Designing a minibinder for a ParB-like nuclease domain

A phenylalanine on a helix of the target, a ParB-like nuclease domain-containing protein from Pseudomonadota, offers its aromatic ring to an 85-residue helical binder. The structures and binding effects described here are model predictions, and experiments might show otherwise.

Target sequence: MPTENQSHPPLISSQRHLDPETVRRKAQNFKVFVVRTVELELRGRRYRMLIDGHHNLSAARLVGAEPTWRGPAPKFDRLIRRTPPDEFERFMINNLTDSDWYFVETGEVVQELLPRA

Starting binder: MSRRERVERRLRRRQRRRLRERLGDDDDEEFIIPAFIFDRFLNRYSPIVEYLRESMGSDEEFIDFIVSVFLILLDSGAVDFLLDQ

Structure prediction before any mutation:
Amino acid sequence: MPTENQSHPPLISSQRHLDPETVRRKAQNFKVFVVRTVELELRGRRYRMLIDGHHNLSAARLVGAEPTWRGPAPKFDRLIRRTPPDEFERFMINNLTDSDWYFVETGEVVQELLPRA
Amino acid sequence: MSRRERVERRLRRRQRRRLRERLGDDDDEEFIIPAFIFDRFLNRYSPIVEYLRESMGSDEEFIDFIVSVFLILLDSGAVDFLLDQ
Repeated sequence: MPTENQSHPPLISSQRHLDPETVRRKAQNFKVFVVRTVELELRGRRYRMLIDGHHNLSAARLVGAEPTWRGPAPKFDRLIRRTPPDEFERFMINNLTDSDWYFVETGEVVQELLPRA
Repeated sequence: MSRRERVERRLRRRQRRRLRERLGDDDDEEFIIPAFIFDRFLNRYSPIVEYLRESMGSDEEFIDFIVSVFLILLDSGAVDFLLDQ
């Protein structure tokens, strides 16, 4: 179930396929699981968009560890600042890894971010 | 959304997937910048890109070609100006 609480925007991802062996190895070998997100308002709603560390998040969940949440790296931050906001919004909505945007907590597709006429 | 728009959107998604496969990262933040440049590249040269698509025998051959051309241009810095638009 997506949350309506604006102080805690829901986490979304566009990558559903993870390598189970990679997740297992990270879970066994890492103490710290860095996961990078960017908070953006897209089509009138705020999301925490997962941009890096998909396997790290899965590995942390597997061992019951809290991820180390980070914002975007400097290159990404520069891209955000240099790009007209409407263009960047369209790019992020359409920049899909292997699936449409979905709520990580529930697995449900974010209907508001599907293509519109 | 028209049938043409649906076909174009599916094609653009296949092109980005191929680009990601060639770059070798599994949703690394480092893919986002090349993907952004690629999107601007396709939009800026849309008439040429459309001509090439119509001229080639299959979508897979077209996708491989356009991604390969883009990667050459990206590696050489020839499309870096697209970040500054």

That phenylalanine is the target's Phe91. All mutations are in the binder, and each variant is made from the best design so far and compared with it.

Variant 1. Ala35Leu changes a helix 2 residue resting on the target's Phe91, while Glu50Asp, Glu61Ala and Val67Ser change residues without lasting target contact. Predicted binding is stronger, and all four are carried forward. The binder shifts, and Leu35 touches the target's Asn95 as well as Phe91. Its longer nonpolar side chain may fill the space better, though the credit cannot be separated from the other mutations.

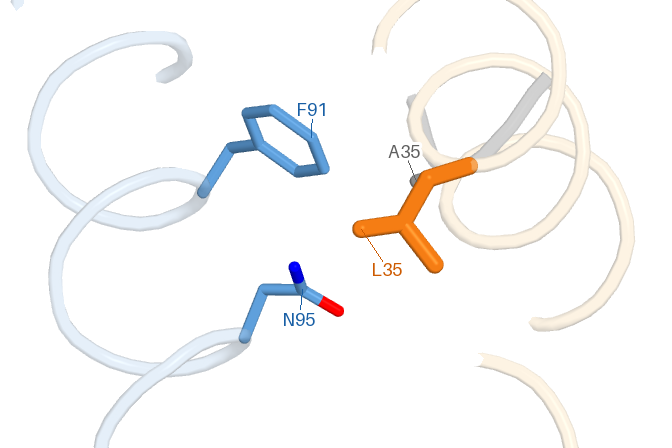
Ala35Leu beside the target's Phe91 and Asn95, with the old side chain gray, the new one orange and target residues blue. Here and below, any dashes link polar atoms that lie close in one sampled model; the text counts only contacts that most of the models share.

Variant 2. Arg13Tyr, Arg16Ile and Asp28Val replace three charged residues. On the target, Arg13 grazes Asp98, Arg16 hydrogen-bonds to the Asn95 backbone, and Asp28 lies against Asp52. The result is a large predicted loss, with no reliable binding arrangement. Isoleucine's side chain cannot make Arg16's hydrogen bond, which is one possible cause.

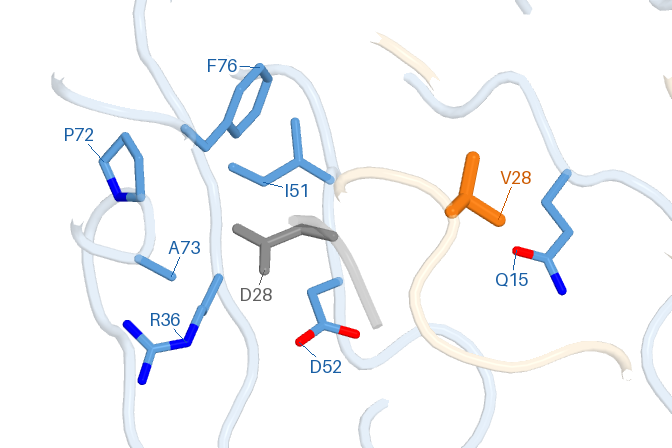
Asp28Val overlaid on the earlier pose, near the target's Ile51 and Asp52.

Variant 3. Arg13Thr accompanies Ile32Thr and Phe36Leu in helix 2. Ile32 sits against the target's Phe76 and Phe91, and Phe36 spans its Leu79, Thr83, Glu87 and Phe91. This variant is expected to be a much weaker binder. In a shifted pose, Thr32 keeps both aromatic neighbors, but Leu36 no longer reaches the target's Thr83 or Glu87. Smaller side chains probably cover this largely greasy patch less well.

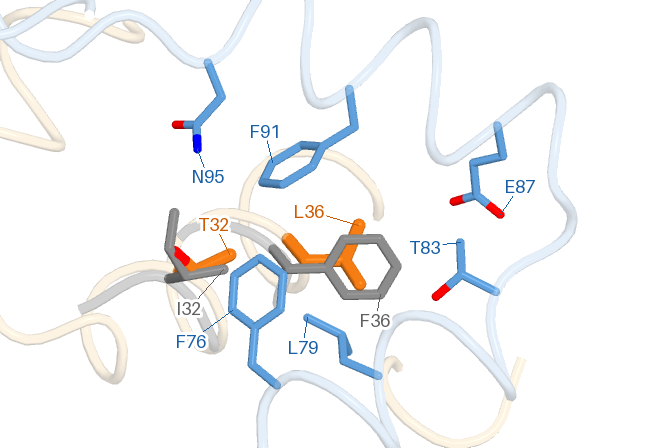
Phe36Leu and Ile32Thr with the target's Phe76, Leu79 and Phe91.

Variant 4. Arg9Gln, Arg10Gln, Asp26Val and Asp39His are made together. Arg9 touches the target's Pro115, Arg10 has no regular partner, and Asp39 lies on the target's Phe91. Asp26, in the loop, hydrogen-bonds to the target's His55 and His54 backbone. Predicted binding is far weaker, and the binder's placement becomes uncertain. Valine's inability to form those side-chain bonds may contribute.

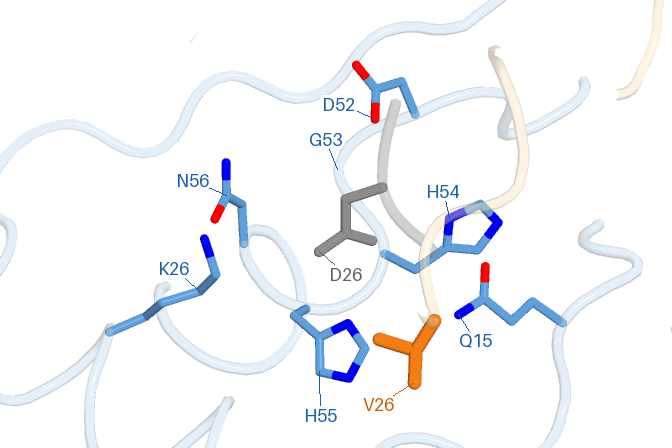
Asp26Val overlaid on the earlier pose, beside the target's His54 and His55.

Variant 5. Glu21Arg, Glu54Phe and Ser68Asp alter helices 1, 2 and 3, at positions with no persistent target contact. A predicted loss follows. The new residues also stay clear of the target, although the binder shifts, so direct contacts do not explain the result.

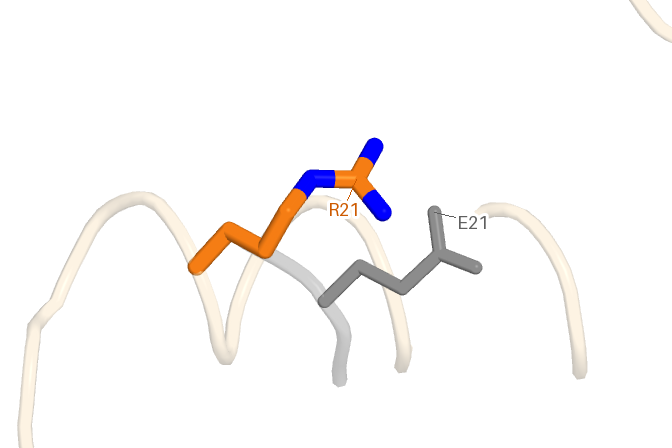
Glu21Arg, with no target residue close enough to draw.

Variant 6. Arg13Lys is combined with Asp26Arg, at the loop's contact with the target histidines, and Leu35Arg, beside the target's Phe91 and Asn95. The variant is expected to bind far more weakly, and no dependable pose emerges. Reversing the loop residue's charge and putting a charge on a nonpolar contact could each be costly.

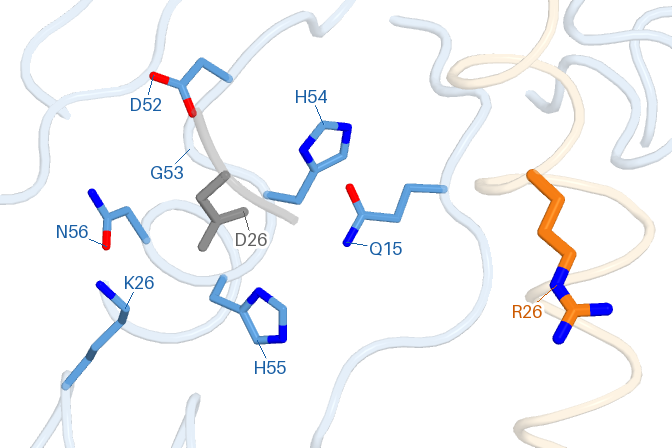
Asp26Arg overlaid on the earlier pose, near the target's Lys26, His54 and His55.

Variant 7. Arg9Lys, Arg13Tyr and Arg16Tyr change the helix 1 arginines that meet the target's Pro115, Asp98 and Asn95, respectively. Asp25Asn neutralizes a loop residue touching its His55. Predicted binding is weaker. The binder moves, Lys9 forms a salt bridge with the target's Asp100, and Tyr13 hydrogen-bonds to its Asp98 backbone. However, Tyr16 lacks the arginine's hydrogen bond and Asn25 leaves the target's His55, losses that may outweigh the additions.

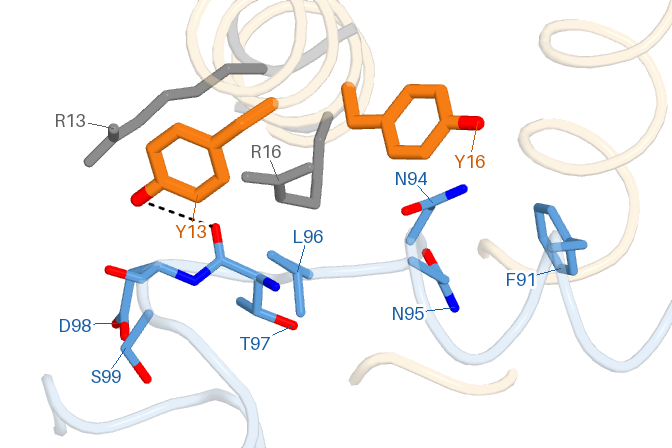
Arg16Tyr and Arg13Tyr along the target's Asn94, Asn95, Leu96 and Asp98.

Variant 8. Arg13His comes with Arg20His and Ile33Thr. Arg20 hydrogen-bonds to the target's Gln15, and Ile33 nestles against its Lys75 and Leu79. The predicted loss is large, leaving no well-defined complex. Histidine has less reach than arginine and threonine less nonpolar surface than isoleucine, and either could matter.

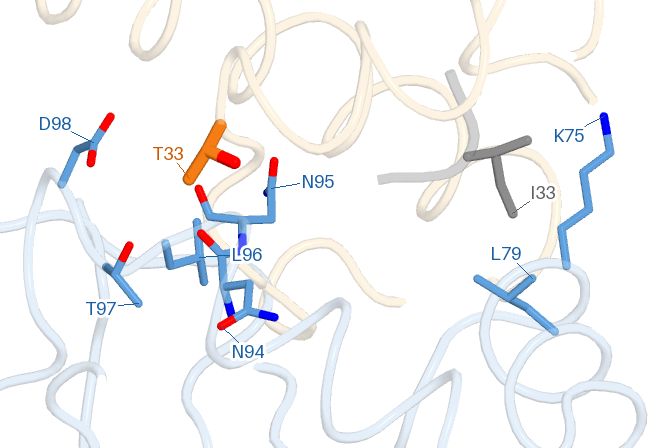
Ile33Thr overlaid on the earlier pose, with the target's Lys75 and Leu79 among the residues shown.

Variant 9. Leu23Asn at the end of helix 1, Pro34Gln in helix 2 and Ser68Asp in helix 3 replace residues that make no sustained target contact. The outcome is a predicted gain, and these mutations join those of variant 1 in the best design so far. None of the new residues engages the target, but the binder's Asp28 now hydrogen-bonds to the target's His54. Removing proline may steady helix 2, though no variant tests this alone. Ser68Asp also appears in variant 5, so it does not ensure a gain.

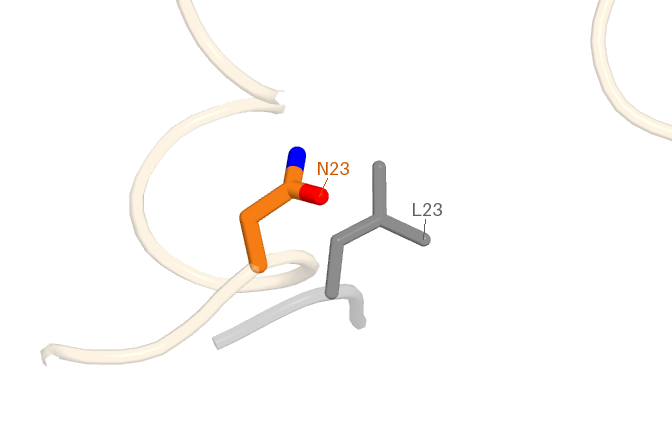
Leu23Asn, with no target residue within drawing distance.

Variant 10. Asp27Glu, Asp28Leu, Ile33Val and Phe36Ile span the loop and helix 2. On the target, Asp27 lies near Asp52, Asp28 bonds to His54, Ile33 now touches Lys75 and Phe76, and Phe36 covers the patch around Phe91. Predicted binding is much weaker. Leu28 trades its hydrogen bond for contact with the target's Ile51 and Trp101, Val33 loses the target's Phe76, and Ile36 loses its Thr83 and Glu87. The poorer coverage at position 36 echoes variant 3 and may again contribute.

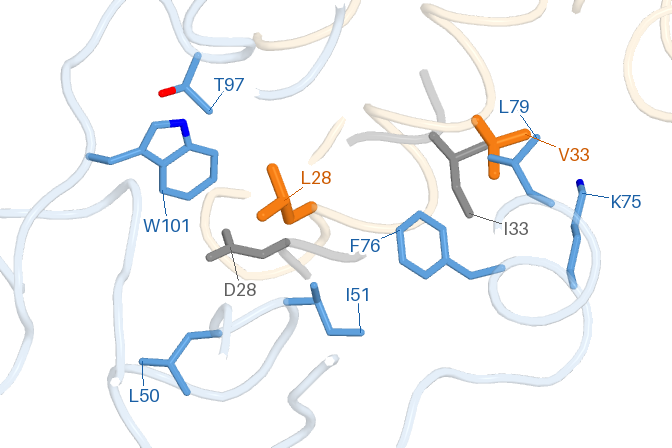
Asp28Leu and Ile33Val with the target's Ile51, Lys75, Leu79 and Trp101.

Variant 11. Arg16Lys changes the residue bonded to the target's Asn95. Asp26Tyr, Asp28Trp and Ile33Trp put large rings where the old residues brush the target's His55, bond to its His54 and touch its Phe76, respectively. A much weaker binder is expected. Lys16 pairs with the target's Asp98 and Trp28 reaches its Ile51, Leu96 and Trp101, but the binder's Ile32 comes away from the target's Phe91. The added bulk may disturb the seating of helix 2.

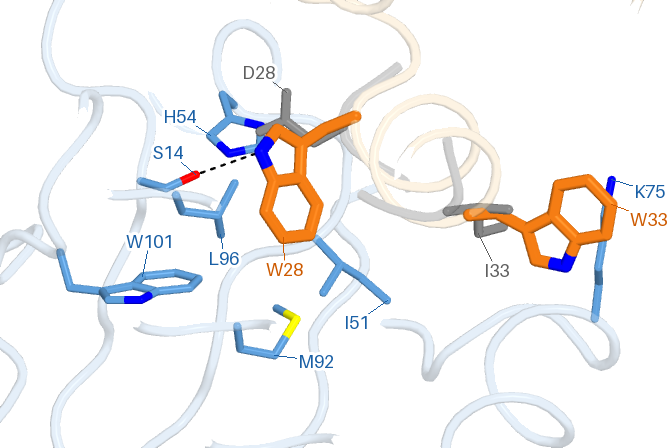
Asp28Trp and Ile33Trp with the target's Ile51, His54, Lys75 and Trp101.

Variant 12. Arg16Ser, Glu29Pro and Phe36Asp alter the Asn95 contact on the target and two helix 2 positions. Glu29 forms a salt bridge with the target's Arg36 and hydrogen-bonds to its Ala73 backbone, while Phe36 lies across its Leu79 and Phe91. Predicted binding falls steeply, and no convincing pose is found. Proline cannot supply glutamate's polar bonds, and aspartate probably suits neither the nonpolar patch nor the target's nearby Glu87.

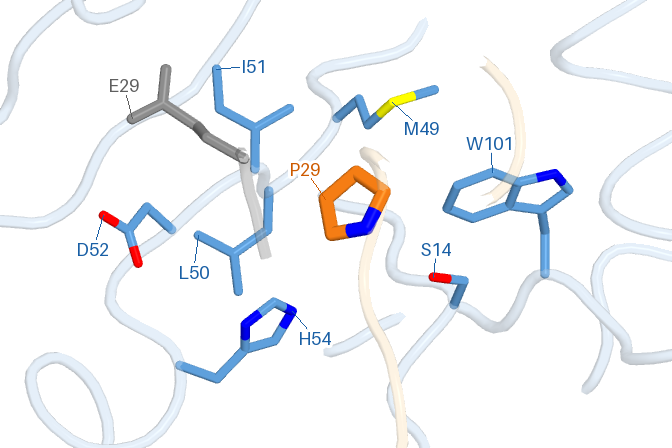
Glu29Pro overlaid on the earlier pose, near the target's Ile51 and Asp52.

Variant 13. Arg13Leu and Asp26Lys replace residues that only skim the target, and Arg40Glu reverses the charge of one paired with the target's Glu87. This brings a large predicted loss. Leu13 and Lys26 hold no contact, while Glu40 finds the target's Arg82 but sits near its Glu87. Repulsion there may cancel the benefit of the new salt bridge.

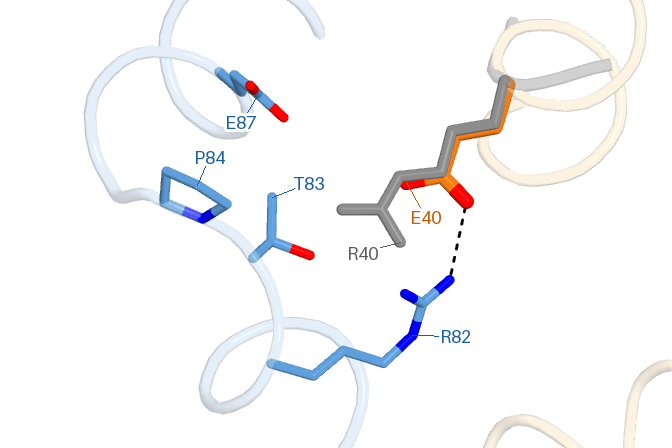
Arg40Glu with the target's Arg82, Thr83 and Glu87.

Variant 14. Arg13Lys, Arg16Asp, Ile33Glu and Leu83Glu are combined. Arg16 bonds to the target's Asn95, Ile33 touches its Lys75 and Phe76, and Leu83 in helix 4 lightly meets its Lys75 and Leu79. The variant is expected to be a far weaker binder and has no trustworthy placement. Aspartate cannot donate arginine's hydrogen bond, and glutamate is probably a poor substitute against an aromatic ring.

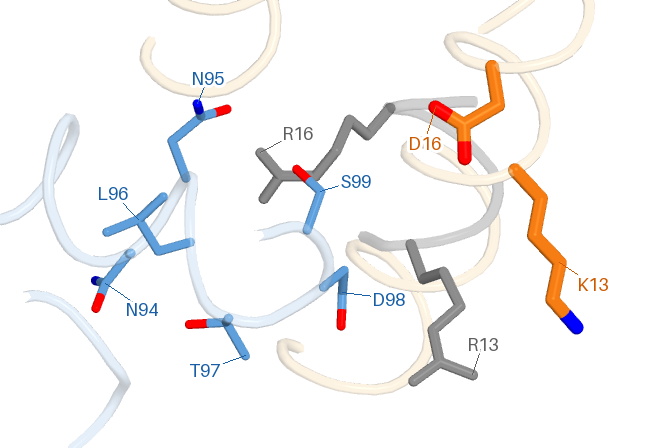
Arg16Asp and Arg13Lys overlaid on the earlier pose, near the target's Asn95 and Asp98.

Variant 15. Asp25Gln, Asp26Phe, Glu30Asn and Asp39Ser each remove a negative charge. On the target, the two loop aspartates lie by His55, Glu30 pairs with Lys75, and Asp39 touches Phe91 close to Glu87. Predicted binding is far weaker, with the pose unresolved. Losing the salt bridge and loop contacts may outweigh any relief from like-charge repulsion.

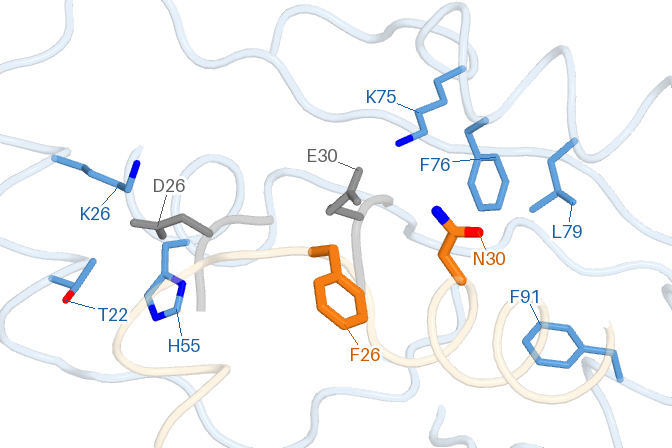
Glu30Asn and Asp26Phe overlaid on the earlier pose, with the target's Lys26, His55 and Lys75.

Variant 16. Arg13Lys accompanies Glu30Lys, Ile32Tyr and Ile33Gly. Glu30 is the partner of the target's Lys75, both isoleucines touch its Phe76, and Ile32 also meets its Ile51 and Phe91. The predicted loss is large. Lys30 has no partner, Tyr32 hydrogen-bonds to the target's Ser14 but leaves its Phe91, and Gly33 hardly reaches the surface. Charge pairing and nonpolar fit probably both suffer.

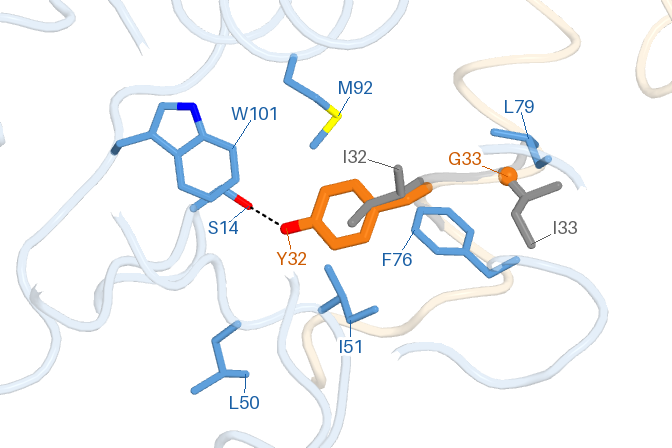
Ile32Tyr and Ile33Gly with the target's Ser14, Ile51, Phe76 and Leu79.

The best design overall is variant 9, carrying Leu23Asn, Pro34Gln, Ala35Leu, Glu50Asp, Glu61Ala, Val67Ser and Ser68Asp. Its predicted binding is much stronger than that of the starting design, and its interface is modelled with confidence.

Final binder: MSRRERVERRLRRRQRRRLRERNGDDDDEEFIIQLFIFDRFLNRYSPIVDYLRESMGSDEAFIDFISDVFLILLDSGAVDFLLDQ

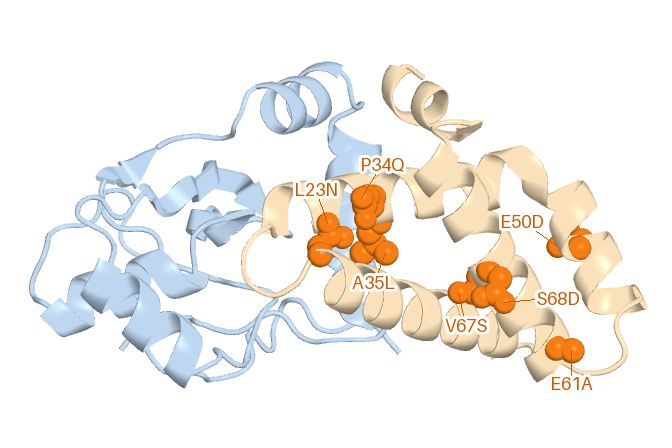
The final complex, with the target pale blue, the binder pale orange and side chains that differ from the start as orange spheres.

The predictions favor a nonpolar face on binder helix 2 covering the target's Ile51, Phe76, Leu79 and Phe91: isoleucines at 32 and 33, leucine at 35 and an aromatic ring at 36. Around it, they favor acidic binder residues at 29, 30 and 84, opposite the target's Arg36, Lys75 and Arg82, and arginine at 40 opposite its Glu87. The binder's Arg16 and Asp28 supply hydrogen bonds to the target's Asn95 backbone and His54, and the loop aspartates are best retained despite nearby target acids.

Because mutations always come in groups, these preferences are inferences. Arg13, for instance, has little target contact, yet every variant replacing it shows a predicted loss. The predictions argue against shrinking, charging or greatly enlarging the nonpolar residues, reversing the paired charges, and exchanging the polar contacts for greasy bulk.